# Shaping a minibinder against an archaeal lipoate-protein ligase

The target is a lipoate-protein ligase from Archaea, possibly a single domain of it: MYPENGILKGEMKVAGGKLIKCRMTVRTGIIVNIKLSGDFFMHPEEKIDELEEKLAGCPLDEKHLRNICSPFFEGVELIGATPEDFIAVMLKANRRDN

The starting design is an 88-residue minibinder: NPPLRRHPSLRILLELFDVMQRRGASAKFLATAERRFRRRMRRLIRKGELTEENIRRIRRNPLARRAYESFMRDYLNGEDQEDYDDDQ

Here is the predicted structure of the unmutated complex.
Amino acid sequence: MYPENGILKGEMKVAGGKLIKCRMTVRTGIIVNIKLSGDFFMHPEEKIDELEEKLAGCPLDEKHLRNICSPFFEGVELIGATPEDFIAVMLKANRRDN
Amino acid sequence: NPPLRRHPSLRILLELFDVMQRRGASAKFLATAERRFRRRMRRLIRKGELTEENIRRIRRNPLARRAYESFMRDYLNGEDQEDYDDDQ
């Protein structure tokens, strides 16, 4: 197994003490791919895959993340986390590995 | 060890049933919730983690109680089927 350059990992406690995690590959400040995980429920369930796909190609900064996330979460049921939690965990990962 | 993203904890599932009970749910939403609940139940039983306290919590919510009773009936009769498509 080879170490991957530009891998950022973040985790964050949310309300109720649950963890949200992300793992992403970043190149020149842009998300190449990302996986979001944690103790939450999203319906329709396939929407988490769609969010991850929309985040690919997104510059890793608060403004660009909000432009994708804010309208996205208007169309889903989300239990155990908030849209702000996802944005926060991605930004936290950037601070830890830069 | 990354957690599976479609395997919510029992706590999250009970919150989900509370939301559905208060607001109603489409048949598709309820079917999804029940499918995830059955998967969590199989895991809890396999790991020896289905405690009396957890069963009491389940029984307090009418939707969760019905899902639990349906699951246990199928499970004890050997009729509960694993969901291969979601857990591969």
């Amino acid at each position: 197994m080879y170490p991957e350059n530009g891998i950022l990992k973040g985790e964050m406690k949310v309300a109720g003490g649950k963890l949200i995690k992300c793992r992403m590959t970043v190149r020149t400040g842009i998300i190449v791919n990302i996986k979001l995980s944690g103790d939450f429920f999203m319906h329709p369930e396939e929407k988490i895959d769609e969010l991850e796909e929309k985040l690919a190609g997104c510059p890793l900064d608060e403004k660009h993340l909000r432009n994708i996330c804010s309208p996205f979460f208007e169309g889903v049921e989300l239990i155990g986390a908030t849209p702000e939690d996802f944005i926060a965990v991605m930004l936290k990962a950037n601070r830890r590995d830069n | 060890n990354p957690p599976l993203r479609r395997h919510p904890s029992l706590r999250i599932l009970l919150e989900l049933f509370d939301v559905m009970q208060r607001r109603g749910a489409s048949a598709k939403f309820l079917a999804t919730a029940e499918r995830r609940f059955r998967r969590r139940m199989r895991r809890l039983i396999r790991k020896g983690e289905l405690t009396e306290e957890n069963i009491r919590r389940i029984r307090r919510n009418p939707l969760a109680r019905r899902a639990y009773e349906s699951f246990m009936r199928d499970y004890l009769n050997g009729e509960d089927q694993e969901d291969y498509d979601d857990d591969q």

The site combines strands, loops and a helix of the target. It offers hydrophobic side chains in F40, F41, M42, I48 and I79, acidic ones in D39, E45, D49, E52 and E77, and basic ones in K18 and K35. The binder meets them with an N-terminal loop and two helices.

All structures and effects here are computed, not measured, with each outcome drawn from a comparison of predicted interfaces. Every candidate is built on the best design so far, called the reference, and judged against it. Mutated positions always belong to the binder.

## The helices around the target's F41

Were the binder to carry F to Q at position 29, T to N at position 32 and R to N at position 35, how would it fare? Likely worse than the reference. In the starting design, F29 lies against the target's F41, H43 and E77, T32 touches its F41 and E45, and R35 forms a salt bridge with its E45. The candidate has no reliable predicted pose, and the loss cannot be assigned to any one mutation.

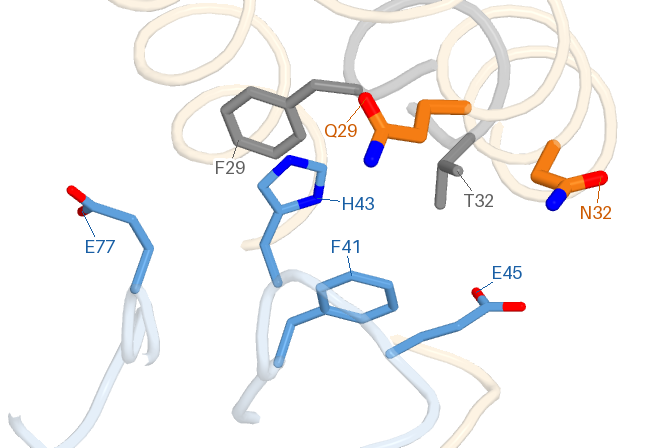
F to Q at position 29 and T to N at position 32, with old side chains in gray, new ones in orange and the target's F41, H43, E45 and E77 in blue. Each close-up shows one of several predicted models, with close polar atoms joined by dashes; the description keeps to bonds found in a majority of the models.

Does R to P at position 35 improve binding, or is it a liability? It's a predicted liability. Proline cannot replace the salt bridge to the target's E45, and it tends to disrupt helices. Either could explain why the binder is no longer placed with confidence.

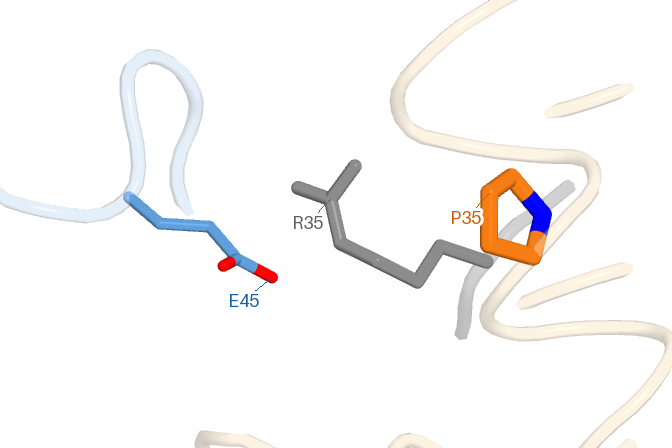
R to P at position 35, beside the target's E45.

If L to Y at position 16 went into the binder, would the complex be more or less stable? Less stable, by the prediction. The leucine in helix 1 rests on the target's F41, while the tyrosine version finds no dependable pose. A bulky ring with a polar tip may be hard to fit here.

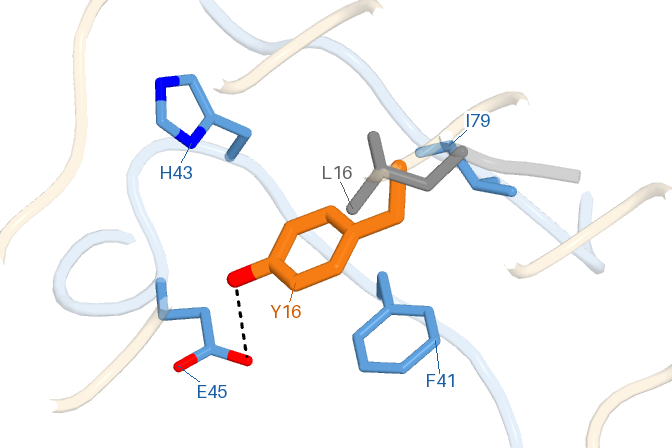
L to Y at position 16, with the target's F41, H43, E45 and I79.

## The loop arginines and the helical face

How would a binder with R to W at position 5, R to H at position 6 and E to V at position 15 fare? Likely on par with the reference. The binder's R5 gives up salt bridges to the target's D49 and E52, and tryptophan leans on the target's S37 and I48 instead. Its R6 touches the target's E45 and pairs with D49, whereas histidine finds no lasting partner. Position 15 meets the target's I79 either way. New packing may offset the lost charge pairs, but the mutations are not kept.

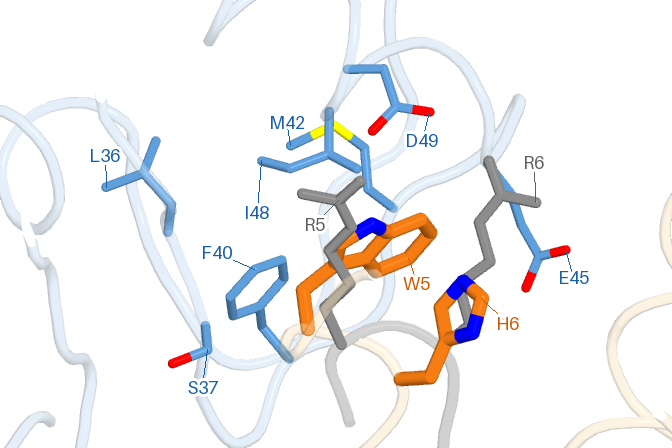
R to W at position 5 and R to H at position 6, near the target's S37, E45, I48 and D49.

Do R to Q at position 5, L to M at position 16 and F to G at position 29 help binding or hinder it? They are predicted to hinder it. Together they remove the charge facing the target's D49 and E52 and alter side chains from both helices that meet its F41. No trustworthy pose emerges to show which change matters most.

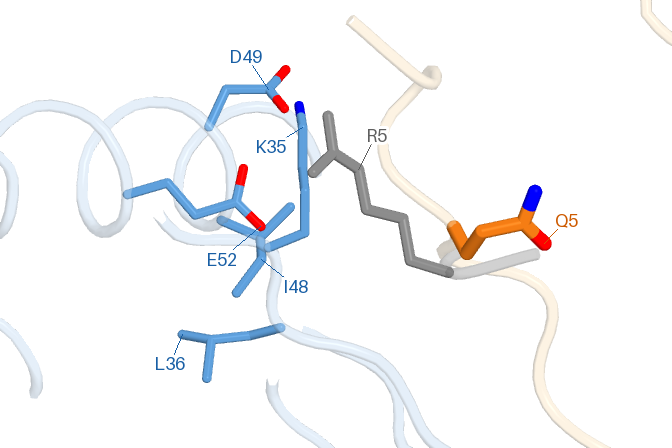
R to Q at position 5, with the candidate laid onto the earlier design's pose, near the target's K35, I48, D49 and E52.

With only F to G at position 29, would the complex gain or lose stability? It is expected to lose stability. Glycine leaves nothing to cover the target's F41, H43 and E77, and the pose becomes uncertain. This mutation is thus harmful by itself, probably through lost packing and perhaps through a looser helix 2.

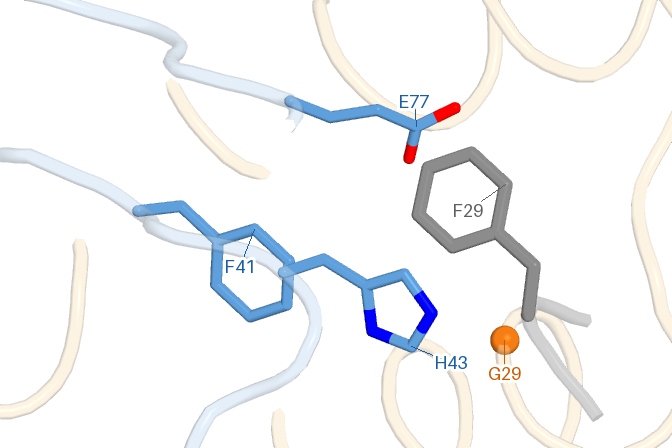
F to G at position 29, facing the target's F41, H43 and E77.

Were the binder to carry K to I at position 28, how would it compare? Probably about level with the reference. Either side chain only grazes the target's H43 from helix 2, which may be why the swap matters little. The binder's R5 picks up a contact with the target's S37, but the starting design remains the reference.

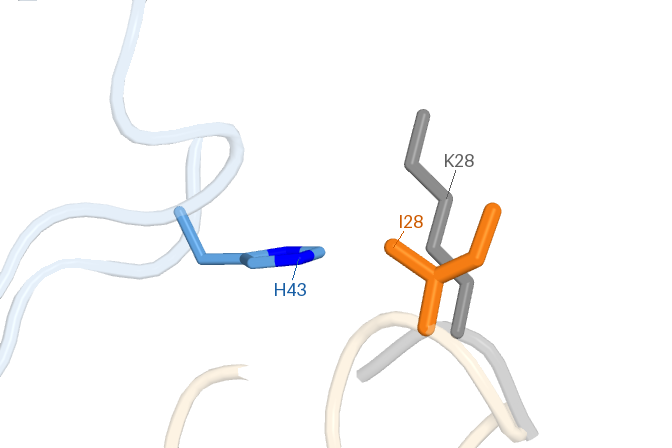
K to I at position 28, near the target's H43.

## Around the target's D39

Are R to Y at position 6, S to R at position 9 and I to D at position 12 an asset or a liability? The prediction makes them a liability. In the reference, R6 pairs with the target's D49, S9 hydrogen bonds to its D39, and I12 sits against its D39, F40 and I79. The candidate cannot be placed reliably. An aspartate beside the acidic D39 is a plausible cause, though the mutations are not separated here.

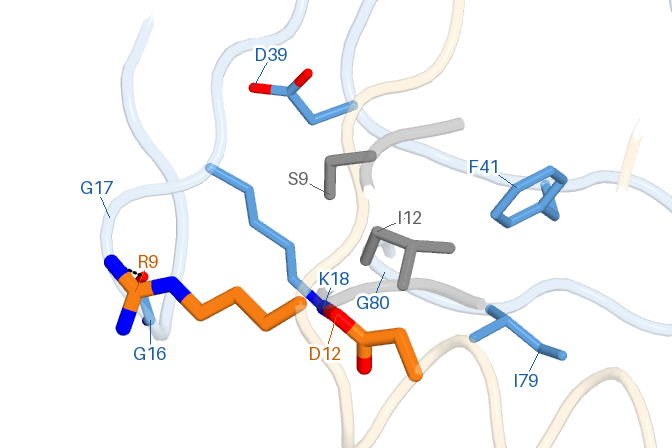
I to D at position 12 and S to R at position 9, with the target's K18, D39, F41 and I79.

If I to A at position 12 went in alone, would the complex be more or less stable? Less stable, as modelled, and with no convincing pose. Alanine suits a helix, but it is probably too short to fill the space isoleucine occupies against the target's F40 and I79, and it offers no polar group in exchange.

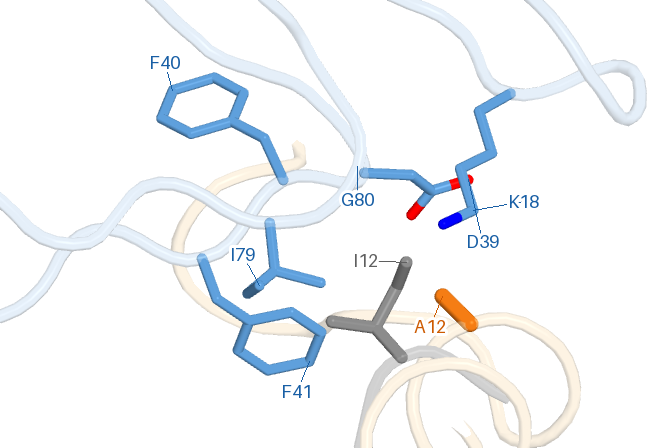
I to A at position 12, among the target's K18, D39, F40 and I79.

How would the binder fare with I to T at position 12? Likely better than the reference. Threonine keeps the packing against the target's F40 and I79 and adds hydrogen bonds to its K18 and D39. The spot is partly greasy and partly charged, so a neutral side chain with both a methyl and a hydroxyl seems to suit it in a way that alanine and aspartate cannot.

Nearby, the binder's R6, R11 and L16 gain contacts with the target's F40, K18 and I79 respectively, while its E15 stops packing against I79. This candidate becomes the reference.

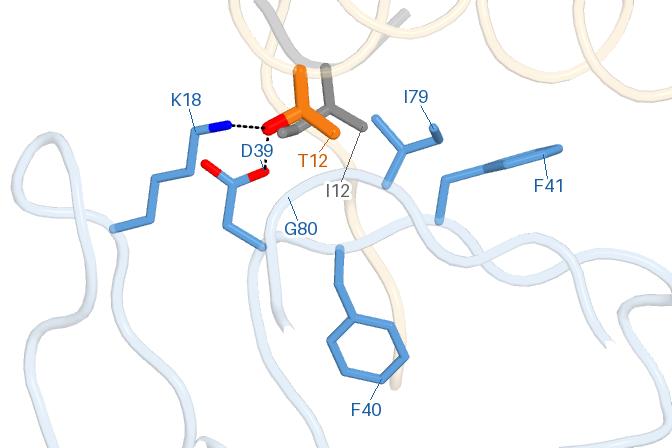
I to T at position 12, among the target's K18, D39, F40 and I79.

## Along the target's F40 to E45

Does R to Q at position 6 improve binding, or is it a liability? It improves predicted binding by a wide margin. In the current reference, this loop arginine lies against the target's F40 and I48 without a salt bridge. Glutamine nestles against the target's F40 and M42 and hydrogen bonds to the backbone of M42 and E45.

The binder's H7 also gains a backbone hydrogen bond with the target's G38, although its P8 loses touch with the target's F41. The shorter, neutral amide appears to seat the loop against the target's main chain. The mutation is carried forward.

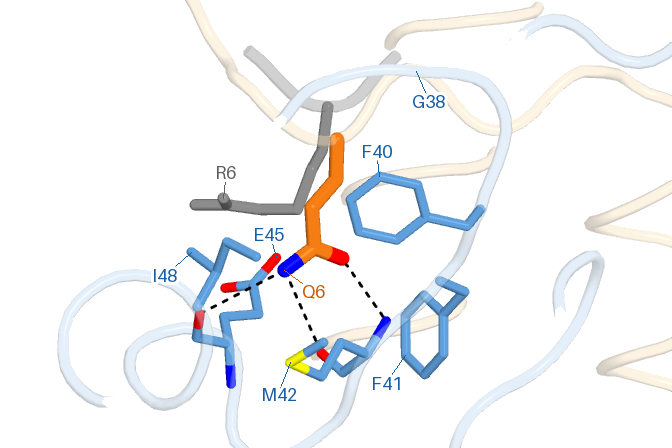
R to Q at position 6, with the target's G38, F40, M42, E45 and I48.

Would R to W at position 36 make the complex more or less stable? More stable, according to the prediction. The arginine in helix 2 touches the target's F41 and forms a salt bridge with its E45. Tryptophan lies against both and hydrogen bonds to E45, so it likely supplies a broad aromatic surface while preserving a polar link. In the loop, R5 shifts from the target's S37 to its I48, and Q6 stops packing against the target's M42. The tryptophan joins the reference.

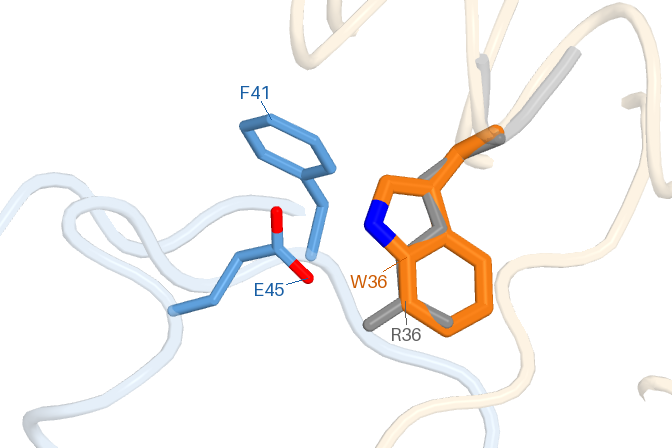
R to W at position 36, beside the target's F41 and E45.

Were the binder to carry L to A at position 16, K to E at position 28 and T to S at position 32, how would it do? Likely better than the reference. Alanine still reaches the target's F41 and I79, glutamate only brushes its H43 as lysine does, and serine keeps the contact with its F41 while letting go of E45.

The binder's P8 moves from the target's F40 to F41, and the binder's A33 now meets that ring too. Smaller side chains may let the helices close around F41, which would fit the poor result with tyrosine at position 16. No single mutation can take the credit, and all three are kept.

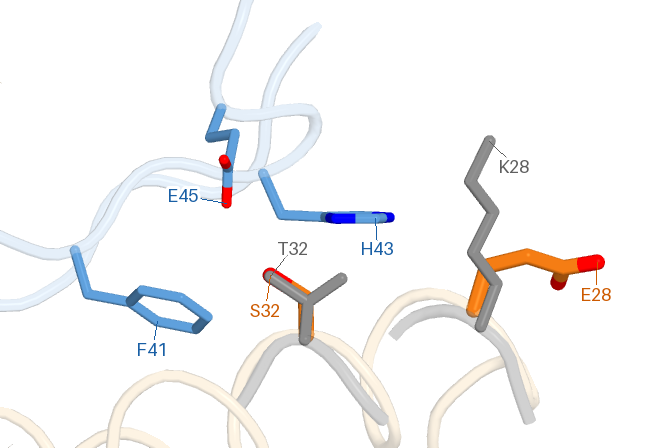
T to S at position 32 and K to E at position 28, near the target's F41, H43 and E45.

## The binder's loop and the aromatic contacts

Does Q to Y at position 6 help binding or hurt it? It is predicted to hurt. The glutamine now touches the target's F40 and F41 and hydrogen bonds to the backbone of its M42. Tyrosine does all this and also reaches the target's E45 and I48, but a backbone hydrogen bond between the binder's R5 and the target's G38 disappears. The ring may nudge the loop out of register, at a cost the added packing does not repay.

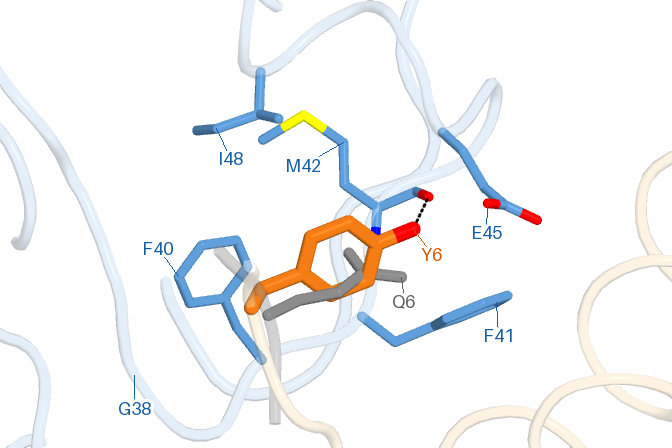
Q to Y at position 6, with the target's G38, F40, F41, M42, E45 and I48.

If P to Q at position 8 went into the loop, what would happen to the stability of the complex? It is expected to fall sharply. Both residues contact the target's F41. Elsewhere, the binder's S32 loses that ring and its Q6 gains packing against the target's M42. These small shifts do not explain so large a drop, though proline's rigidity may help hold the loop in shape.

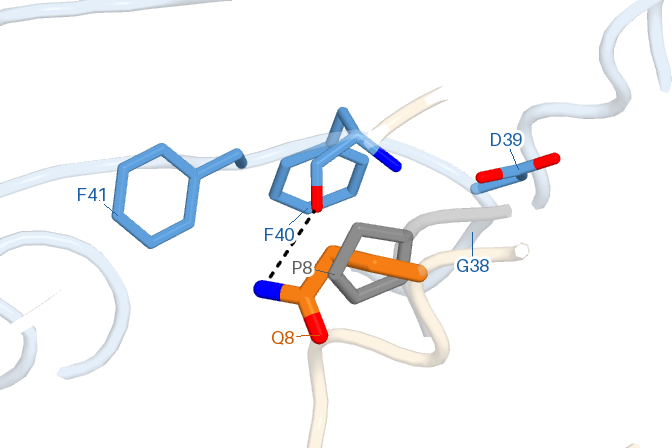
P to Q at position 8, beside the target's G38, D39, F40 and F41.

How would the binder fare with Q to K at position 6? Likely far worse than the reference. Lysine holds none of glutamine's contacts with the target's F40, F41 and M42, and the binder's R5 and H7 both lose their backbone hydrogen bonds to the target's G38. The target's F41 gains the binder's T12 but loses its S32. As with arginine, a long, positive side chain seems less able to anchor the loop.

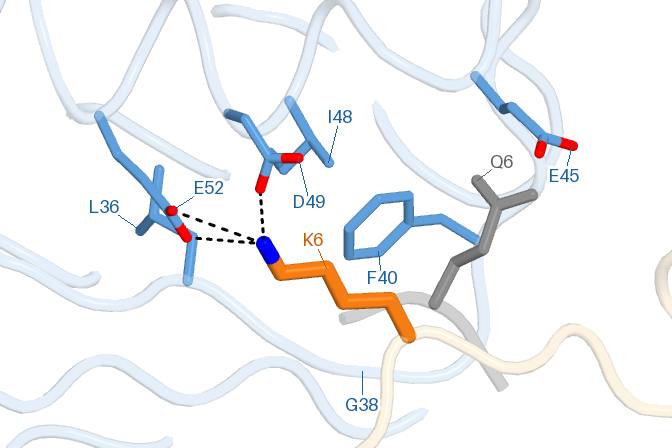
Q to K at position 6, near the target's G38, F40, E45, I48 and D49.

Does F to W at position 29 improve binding, or is it a liability? Neither, as it is predicted to be neutral. Tryptophan covers the same target residues, F41, H43 and E77. Set beside the glycine result, this suggests that a ring is useful here but a larger one adds little. Phenylalanine stays.

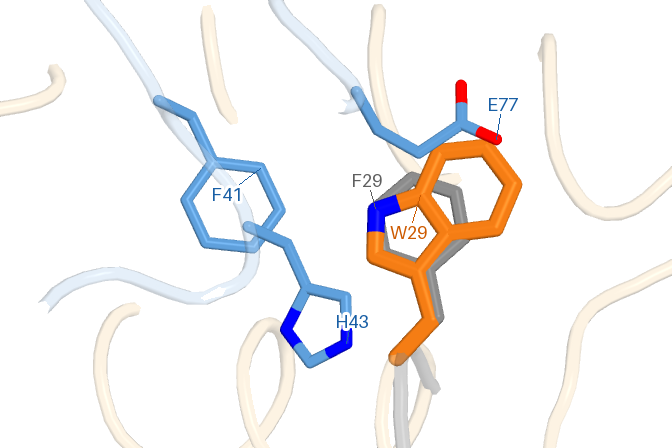
F to W at position 29, facing the target's F41, H43 and E77.

Would R to I at position 5 leave the complex more or less stable? Less stable, as computed. Isoleucine preserves the backbone hydrogen bond to the target's G38 and the contact with its I48, and it removes a positive charge near its K35. It also forfeits the salt bridges to the target's D49 and E52, which likely matter more. The earlier candidate with tryptophan here holds level without them, but it has different packing and other mutations. Arginine stays.

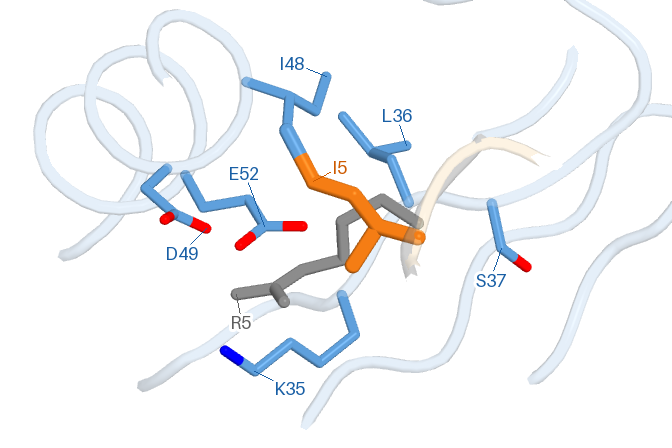
R to I at position 5, with the target's K35, I48, D49 and E52.

## The whole interface

The best design overall has this sequence: NPPLRQHPSLRTLLEAFDVMQRRGASAEFLASAERWFRRRMRRLIRKGELTEENIRRIRRNPLARRAYESFMRDYLNGEDQEDYDDDQ

It carries R to Q at position 6, I to T at position 12, L to A at position 16, K to E at position 28, T to S at position 32 and R to W at position 36. Its interface is modelled with confidence, and it is predicted to bind far better than the starting design.

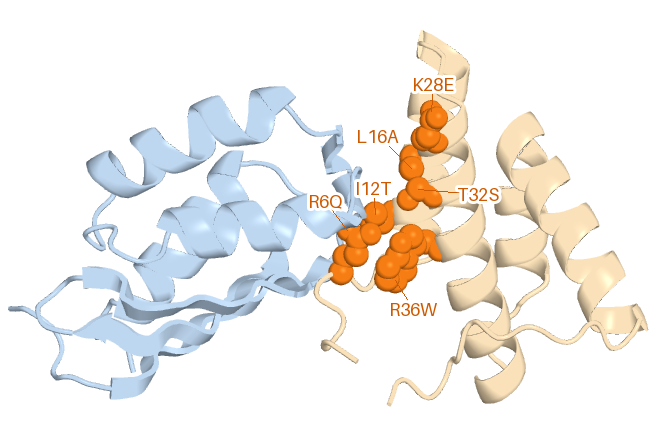
The whole final complex, with the target in pale blue, the binder in pale orange and the side chains that differ from the start as orange spheres.

## What this target wants from a binder

The predictions favor a loop that pairs with the target's backbone. The binder's R5 and H7 bond through their main chain to the target's G38, and glutamine at position 6 reaches the backbone of its M42. Arginine at position 5 also serves the target's acidic D49 and E52, while proline is strongly preferred to glutamine at position 8.

In helix 1, they favor threonine at position 12, which combines packing with hydrogen bonds to the target's K18 and D39. Around the target's F41, they favor aromatic residues at positions 29 and 36, along with small ones at 16 and 32, although those small residues are only tested as part of a group. Position 28 lies at the rim and appears tolerant. The best design also retains links from S9, R23 and R35 to the target's D39, E77 and E45 respectively.

The predictions argue against lysine, arginine or tyrosine at position 6, isoleucine at 5, alanine at 12, tyrosine at 16, glycine at 29 and proline at 35. On this surface, extra bulk or extra contact appears to help only when the loop and helices can stay seated.